Mutations in an antibody Fv modelled against a DUF2087 domain-containing protein

A helical arginine, reached by two antibody glutamates at once, is the most distinctive residue of this site on a DUF2087 domain-containing protein from Eubacteriales. All structures and outcomes here are computed, and none has been checked by experiment.

Target sequence: MDLKMELKNYLDNMGRLKIYPSKKKYKLLALMFLATKFEKGVIYTEKEVNEIIDNVHTFNDRCLIRRELFNNRFLGRTNDCSKYWLEETQPILRDFKIG

Starting Fv: VH: QVQLPESGPRLVKPSETLSLTCSVSGESLASNEYALTWIRQHPGKGLEWIGNIETTGSTDYSPSLKTRLTISIDTSKNQFYLRLNSATAADTAVYYCARKVHTVSPDVDFVKYKIVWGQGTTVTVSS VL: DIVMTQSPLSLPVTPGEPASISCRSSQSLVDSNVGSSVDWYLQKPGQSPQLLIYLIDIRASGVPDRFSGSGSGTYFTLKISRVEAEDVGVYYCMQARGSLQTFGQGTKVEIK

Modelled complex:
Amino acid sequence: MDLKMELKNYLDNMGRLKIYPSKKKYKLLALMFLATKFEKGVIYTEKEVNEIIDNVHTFNDRCLIRRELFNNRFLGRTNDCSKYWLEETQPILRDFKIG
Amino acid sequence: QVQLPESGPRLVKPSETLSLTCSVSGESLASNEYALTWIRQHPGKGLEWIGNIETTGSTDYSPSLKTRLTISIDTSKNQFYLRLNSATAADTAVYYCARKVHTVSPDVDFVKYKIVWGQGTTVTVSS
Amino acid sequence: DIVMTQSPLSLPVTPGEPASISCRSSQSLVDSNVGSSVDWYLQKPGQSPQLLIYLIDIRASGVPDRFSGSGSGTYFTLKISRVEAEDVGVYYCMQARGSLQTFGQGTKVEIK
């Protein structure tokens, strides 16, 4: 499935997320798309995570996006938030119950 | 409901440190992640952004204030702090803390939000 | 730093009439999202500021539809289609790019 095609109404012409979706399906697709901006096996600082997030969305809400990526298990981090990484097993839509 | 009362001394002498507390009620800082913003308003003037702190401890400071400014958090006390060293009369202002609160929305395409502000606390820097 | 310049600084109004406030940023970033992070606040007399419009044109929860925002590039506008007496106060635009935020100097709206 092409994430950009599914998210065409949520992306600007530069491929940045312009709206954080309200519906759970599209919210998870948006997080899946944002997770593709991170590399497996790389350890990031929070500043580096924030810079990546800032460059891929337009609505100036990096804290929301970073929290959503962590809470939905796309990113892992240490308890003190000094280190972030892309989780080895990435969530797929089937992993979430959409009620 | 989230509330953000500010508190601290109302009178600060020049050259002393201006210290304020934003107390968070209605949610726990230890179990949530968000950003909190400090803003001030000089007498008869407009709003000025001071800086942000995220519950993770990450800070952003106004360039004009950063050399004197420390913003910090104590999650065990559910509190955020503002410390501005070497106060001058130019620091006389009403000080606010504020944060974004996302609201549940039936709208298909947007997650709507509002900003929760504290009531403001007036600090005067004077001899 | 980005400077946000509001015009006018004082706006006397008659209830029932339209009102318009502009805000201009000091930087035009061709491929930047600076313009998409423009918010509008109202501070009524004796109150804390409140959010009216965010992301240029999205009304915050509970804001009446007589308020609208528009703009792009370096020029942004708040419009009130029909001013009511409770709309008096000081209006601020605010720009946030990355981690920095800058307020305009404010527009005082008052009944003439």

HC and LC denote the binder's heavy and light chains, and numbering is sequential along each chain. The arginine is target Arg66. Each variant is made from and compared with the current lead, initially the starting Fv.

The first variant is HC Val111Gly, in CDR-H3, where the valine rests against target Tyr20. Predicted binding is reduced, and the variant cannot be placed reliably on the target. Glycine probably both removes a nonpolar contact and loosens the loop.

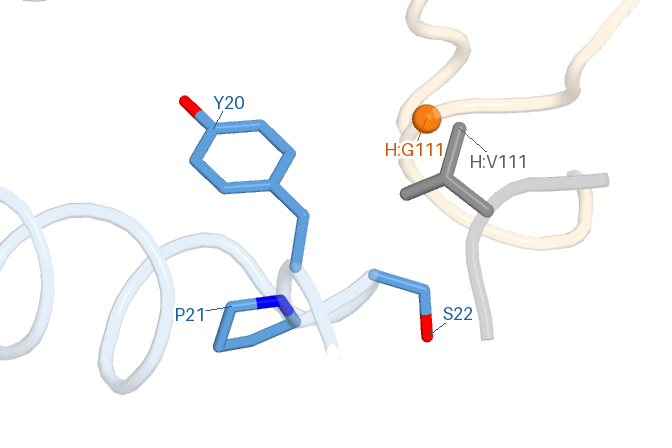
HC Val111Gly overlaid on the lead's pose near target Tyr20, Pro21 and Ser22, with the old side chain gray, the new one orange and target residues blue. The close-ups each come from a single predicted structure, whose polar contacts are dashed; the description keeps to bonds found in a majority of the models.

HC Asp60Pro replaces a CDR-H2 aspartate that forms a salt bridge with target Arg62. This reduces predicted binding and leaves the docking uncertain. Proline has no charge to offer the arginine and may also strain the backbone.

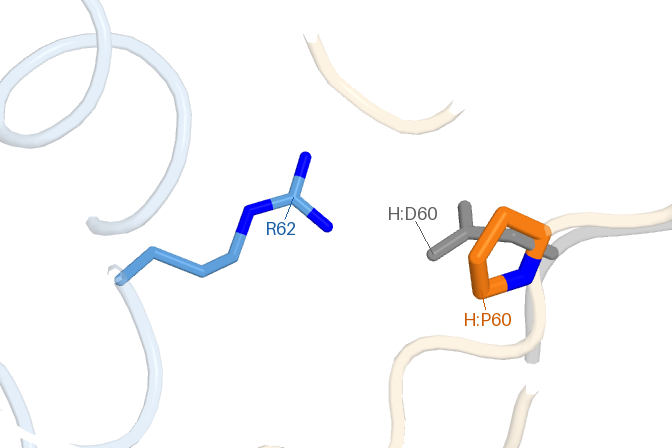
HC Asp60Pro overlaid on the lead's pose, with target Arg62.

HC Thr56Ala is paired with LC Ser37Gly. The CDR-H2 threonine hydrogen-bonds to target Glu46 and lies against both it and Cys81, while the CDR-L1 serine grazes target Asn60. Predicted binding is reduced, with no dependable arrangement of the complex. Losing the threonine hydroxyl is a plausible cause, though the two effects cannot be separated.

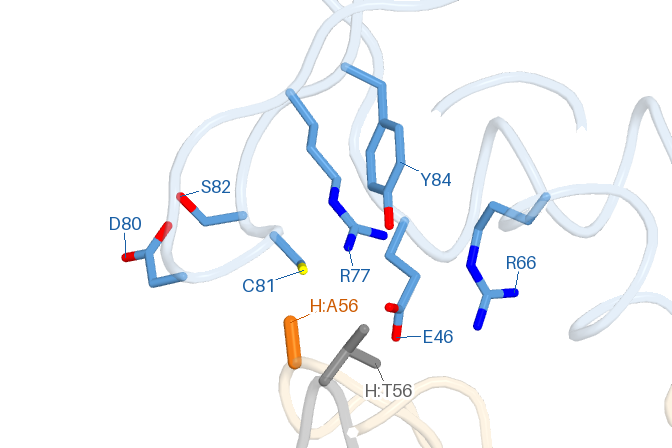
HC Thr56Ala among target residues including Glu46 and Cys81.

HC Asp60Ser exchanges the partner of target Arg62 for a small, neutral, polar residue. The result is reduced predicted binding and an unresolved pose. Since serine lacks proline's backbone constraint, the missing negative charge is the simplest explanation for both results.

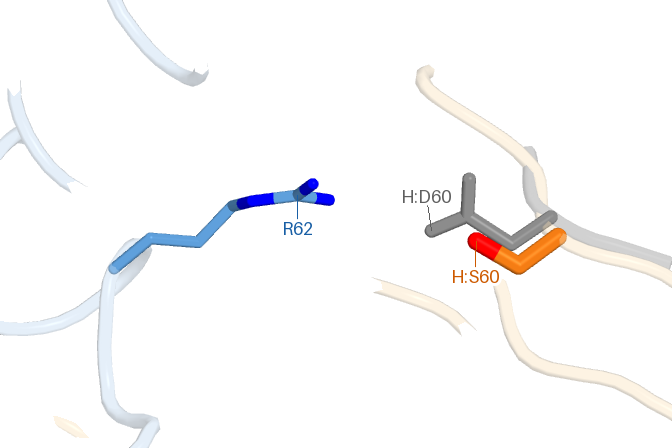
HC Asp60Ser overlaid on the lead's pose, with target Arg62.

HC Glu54Leu comes with LC Ser36Asp. The CDR-H2 glutamate forms a salt bridge with target Arg66 but sits near the like-charged target Glu46, and the CDR-L1 serine just reaches target Thr58. Together they reduce predicted binding, and no trustworthy complex emerges. The salt bridge may be worth more than the repulsion costs, although the added aspartate could also contribute.

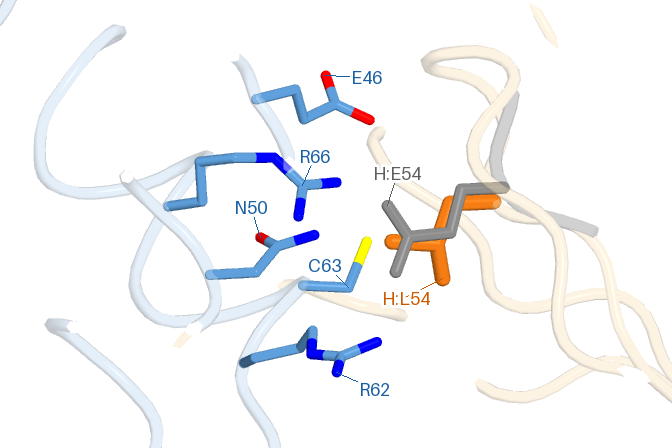
HC Glu54Leu overlaid on the lead's pose, near target Glu46, Arg62 and Arg66.

The next variant combines HC Glu33Leu with LC Ser37Asp, the latter at the light contact with target Asn60. In CDR-H1, HC Glu33 forms salt bridges with target Arg66 and Arg77 and meets Arg67 through packing and a hydrogen bond involving backbone. Predicted binding is reduced, and the binding mode is left undefined. Leucine seems ill suited to three arginines, but its effect is not isolated.

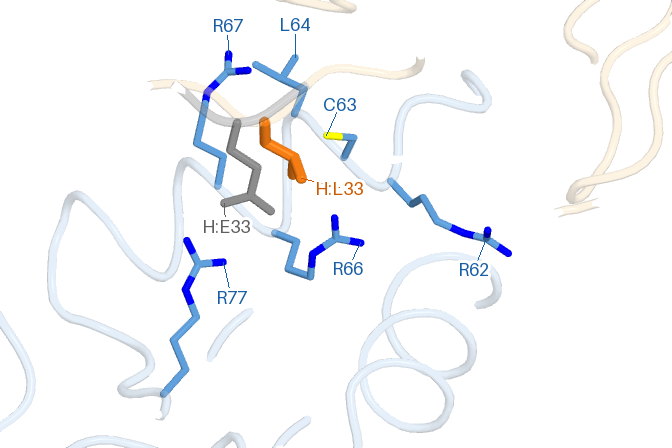
HC Glu33Leu overlaid on the lead's pose, near target Arg66, Arg67 and Arg77.

HC Phe110Leu shrinks a CDR-H3 side chain lying on target Ile19, and the accompanying LC Ser99Arg alters a CDR-L3 residue that brushes target Arg62. The pair shows reduced predicted binding, without a credible pose. Leucine may cover the isoleucine less well, the new arginine may repel the target's, or both.

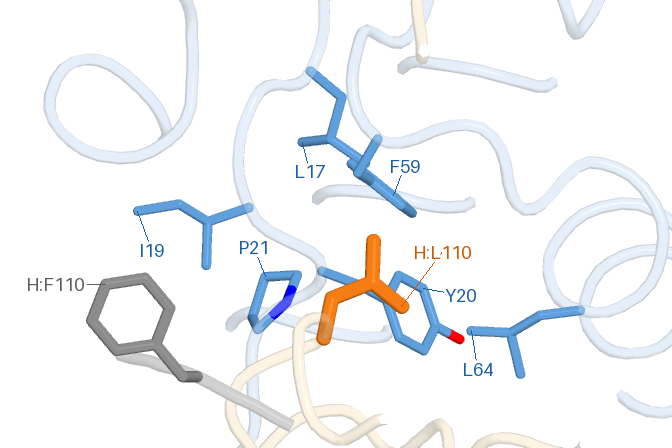
HC Phe110Leu overlaid on the lead's pose, near target Ile19, Tyr20 and Phe59.

HC Thr56Val swaps the hydroxyl bonded to target Glu46 for a methyl, while HC Lys100His replaces a CDR-H3 lysine that lies against target Asp61 in a salt bridge. Predicted binding is reduced, and the placement is unreliable. Either could be responsible, since valine cannot donate the hydrogen bond and histidine is shorter than lysine and mostly neutral.

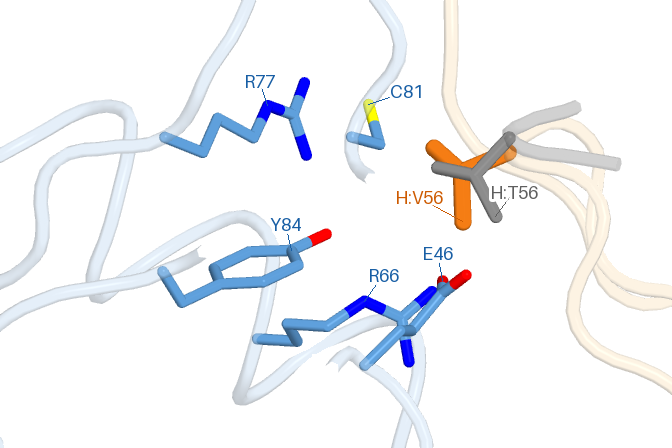
HC Thr56Val among target residues including Glu46 and Cys81.

HC Thr56Asn, made alone, puts an amide where threonine meets target Glu46 and Cys81. It reduces predicted binding and yields no settled complex. Asparagine can donate hydrogen bonds, so polarity alone appears insufficient. The position probably needs a hydroxyl on a compact, branched side chain, which alanine and valine also fail to supply.

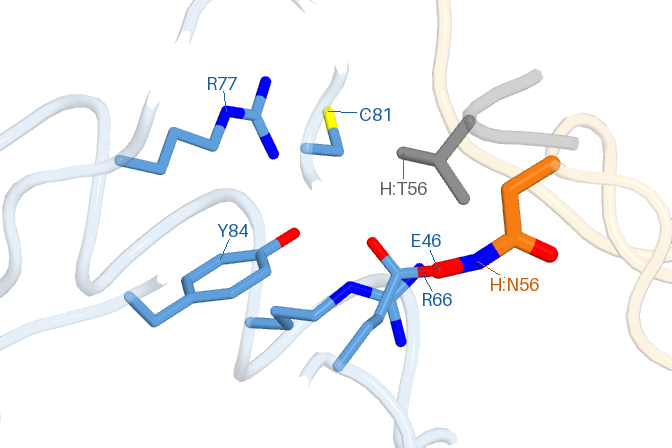
HC Thr56Asn among target residues including Glu46 and Cys81.

HC Glu54Tyr, also alone, places an aromatic ring at the position between target Arg66 and Glu46. Predicted binding is reduced, with the docking in doubt. Like leucine, tyrosine gives up the salt bridge, which suggests that the charge is useful despite its acidic neighbour. Bulk may add to the penalty.

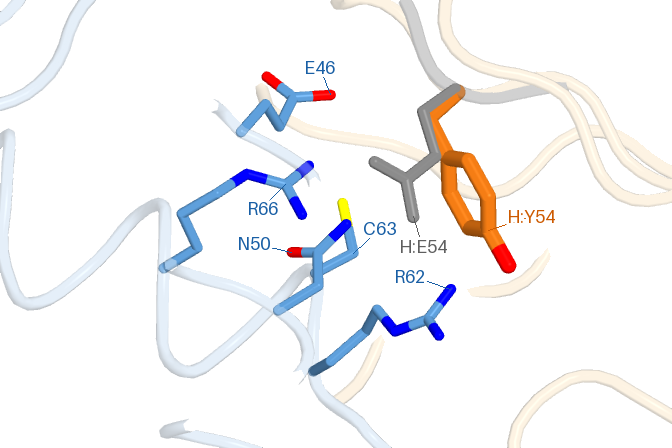
HC Glu54Tyr overlaid on the lead's pose, near target Glu46, Arg62 and Arg66.

LC Ser37Thr adds a methyl group to the serine that skims target Asn60. Predicted binding is improved, and this variant becomes the current lead. The threonine rests on target Phe59, and HC Val111 gains a backbone-to-backbone hydrogen bond with target Tyr20. The methyl probably gives the phenyl ring a small nonpolar partner, which may help seat the neighbouring CDR-H3.

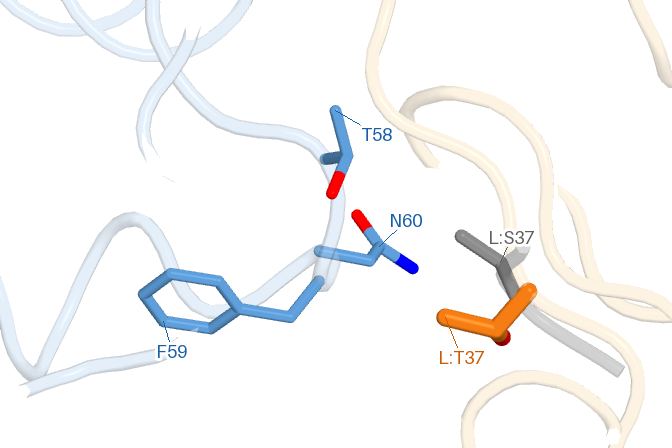
LC Ser37Thr beside target Thr58, Phe59 and Asn60.

HC Thr56Ala is now combined with LC Thr37Tyr, changing the threonines that contact target Glu46 and Cys81 and target Phe59, respectively. Predicted binding is greatly reduced, and no reliable pose is found. Alanine again forfeits a hydrogen bond, and tyrosine may be too large beside Phe59, but their shares are unknown.

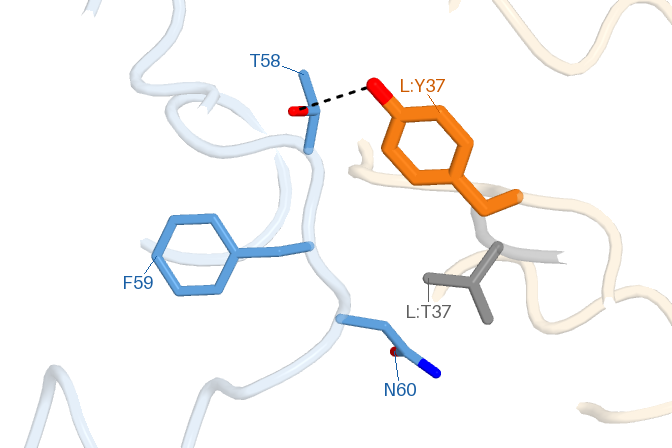
LC Thr37Tyr beside target Thr58, Phe59 and Asn60.

HC Ala35Ser alters a CDR-H1 residue in marginal contact with target Cys63, while LC Thr37Ser takes away the methyl of the threonine on target Phe59. The combination sharply reduces predicted binding and leaves the complex ill defined. Undoing the earlier gain likely explains part of this, and the effect of the HC serine remains open.

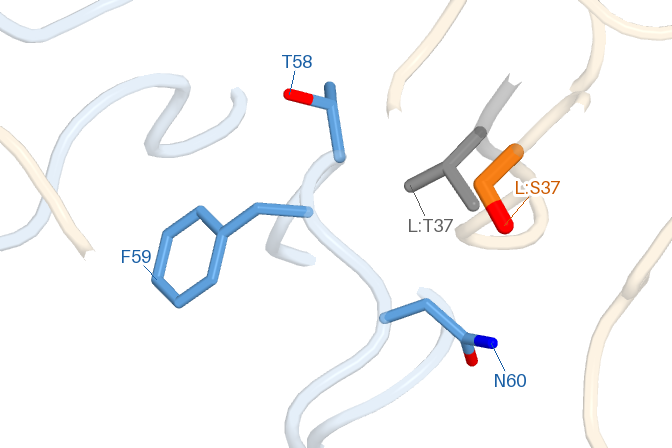
LC Thr37Ser beside target Thr58, Phe59 and Asn60.

HC Glu54Thr shortens and neutralizes the partner of target Arg66, alongside LC Ile58Lys at a CDR-L2 position with no consistent target contact. Predicted binding is much reduced, and the Fv finds no convincing placement. A lost salt bridge would fit all three replacements of HC Glu54, although the lysine may play a part.

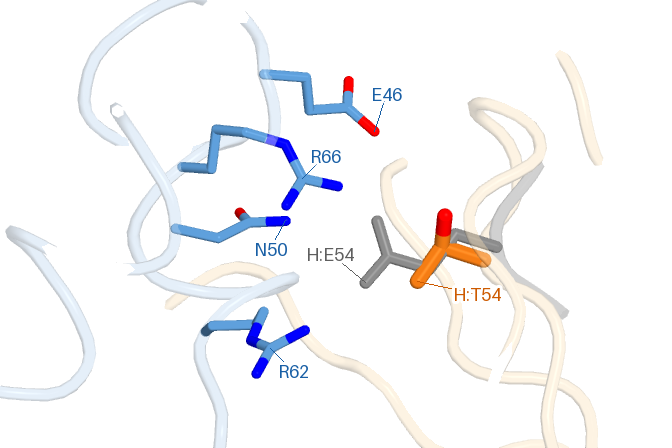
HC Glu54Thr overlaid on the lead's pose, near target Glu46, Arg62 and Arg66.

HC Val111Met is paired with LC Gly35His. The valine lies against target Tyr20 and Ser22 and shares a backbone hydrogen bond with Tyr20, while the CDR-L1 glycine shares one with target Asp54. With predicted binding improved, both mutations enter the current lead. Methionine keeps the valine's contacts. Histidine trades the Asp54 bond for a hydrogen bond to target Arg16 and packing against Thr58, and HC Glu54 now touches target Cys63. The histidine's added surface is a possible cause, but this variant alone cannot show it.

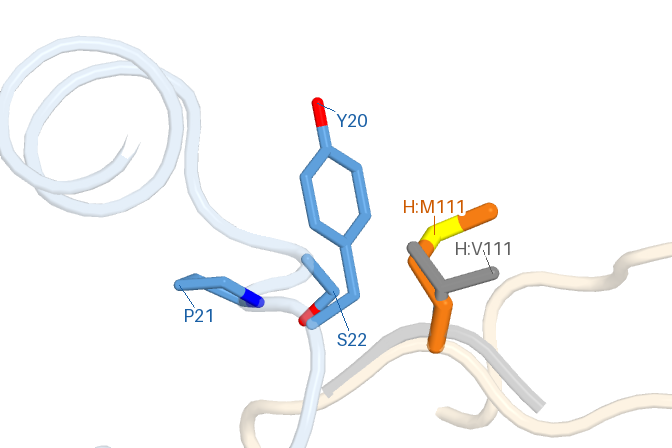
HC Val111Met beside target Tyr20, Pro21 and Ser22.

HC Met111Val restores valine where methionine contacts target Tyr20 and Ser22. Predicted binding is improved again, making this the current lead. The local contacts are the same, so they do not explain the gain, although a β-branched residue may steady the backbone pairing. Elsewhere, HC Glu33 no longer lies close to the like-charged target Glu46, and HC Glu54 leaves target Cys63. This design differs from the LC Ser37Thr lead only by LC Gly35His, so the earlier gain can be credited to the histidine.

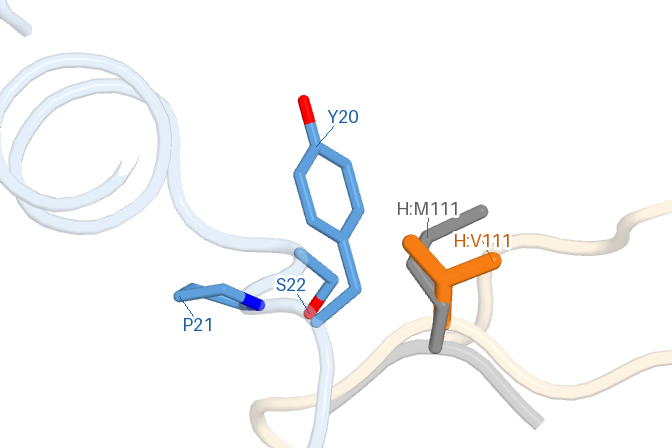
HC Met111Val beside target Tyr20, Pro21 and Ser22.

HC Ser58His enlarges a CDR-H2 serine that hydrogen-bonds to target Glu46. Predicted binding is strongly reduced, and the model gives no firm pose. An imidazole probably cannot fit where the short hydroxyl reaches the carboxylate.

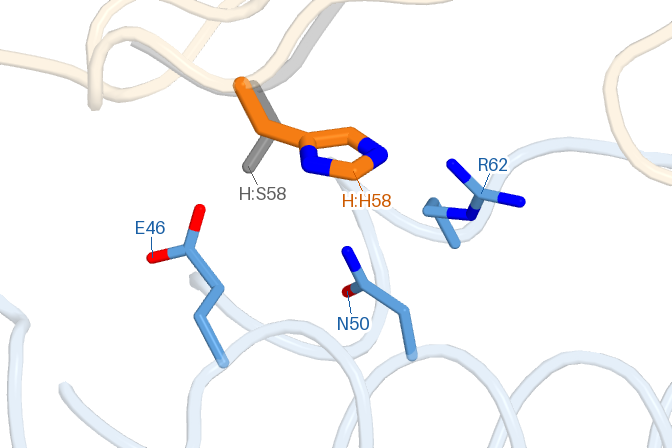
HC Ser58His near target Glu46, Asn50 and Arg62.

HC Tyr34Ser removes a CDR-H1 ring that only skirts target Cys63 and Arg67. Predicted binding is essentially unchanged, and the current lead is retained. Serine keeps just the faint Cys63 contact, suggesting that the ring contributes little.

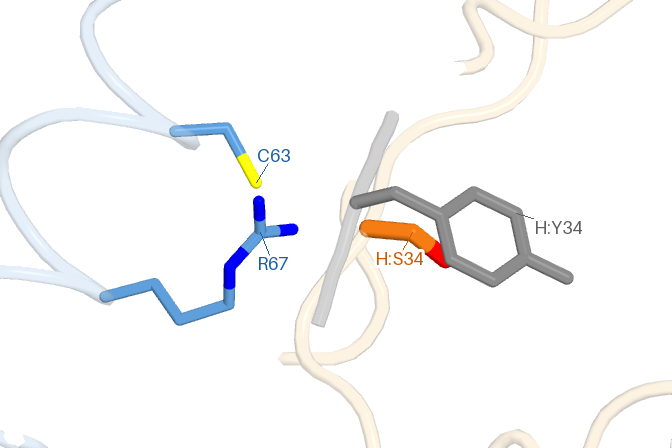
HC Tyr34Ser near target Cys63 and Arg67.

The best design overall carries LC Gly35His and LC Ser37Thr on an unaltered HC. Its predicted binding is greatly improved over the start, and its interface is modelled with confidence.

Final Fv: VH: QVQLPESGPRLVKPSETLSLTCSVSGESLASNEYALTWIRQHPGKGLEWIGNIETTGSTDYSPSLKTRLTISIDTSKNQFYLRLNSATAADTAVYYCARKVHTVSPDVDFVKYKIVWGQGTTVTVSS VL: DIVMTQSPLSLPVTPGEPASISCRSSQSLVDSNVHSTVDWYLQKPGQSPQLLIYLIDIRASGVPDRFSGSGSGTYFTLKISRVEAEDVGVYYCMQARGSLQTFGQGTKVEIK

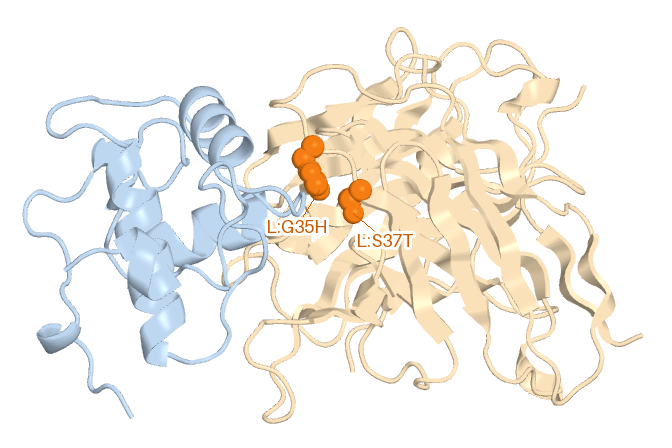
The whole final complex, with the target pale blue, the binder pale orange and side chains that differ from the start as orange spheres.

The predictions favor acidic residues facing the target's arginines: HC Glu33 at Arg66 and Arg77, HC Glu54 at Arg62 and Arg66, and HC Asp60 at Arg62. Target Glu46 is best served by the compact hydroxyls of HC Thr56 and Ser58, and target Asp61 is met by HC Lys100 and His102. Along the target loop, HC Phe110 covers Ile19, HC Val111 pairs with Tyr20 and is preferred to glycine or methionine, and HC Asp109 hydrogen-bonds to Tyr10 and Ser22. The evidence for HC Glu33, Lys100 and Phe110 comes only from paired mutations, and HC His102 and Asp109 are untested.

The predicted gains come from modest added packing at the target's Thr58–Phe59 loop, with LC His35 on Thr58 and LC Thr37 joining LC Leu55 on Phe59. The histidine's bond to target Arg16 is not retained in the final model. The predictions argue against neutralizing the acidic residues, removing or enlarging the hydroxyl side chains at target Glu46, and stripping the side chain from HC Val111.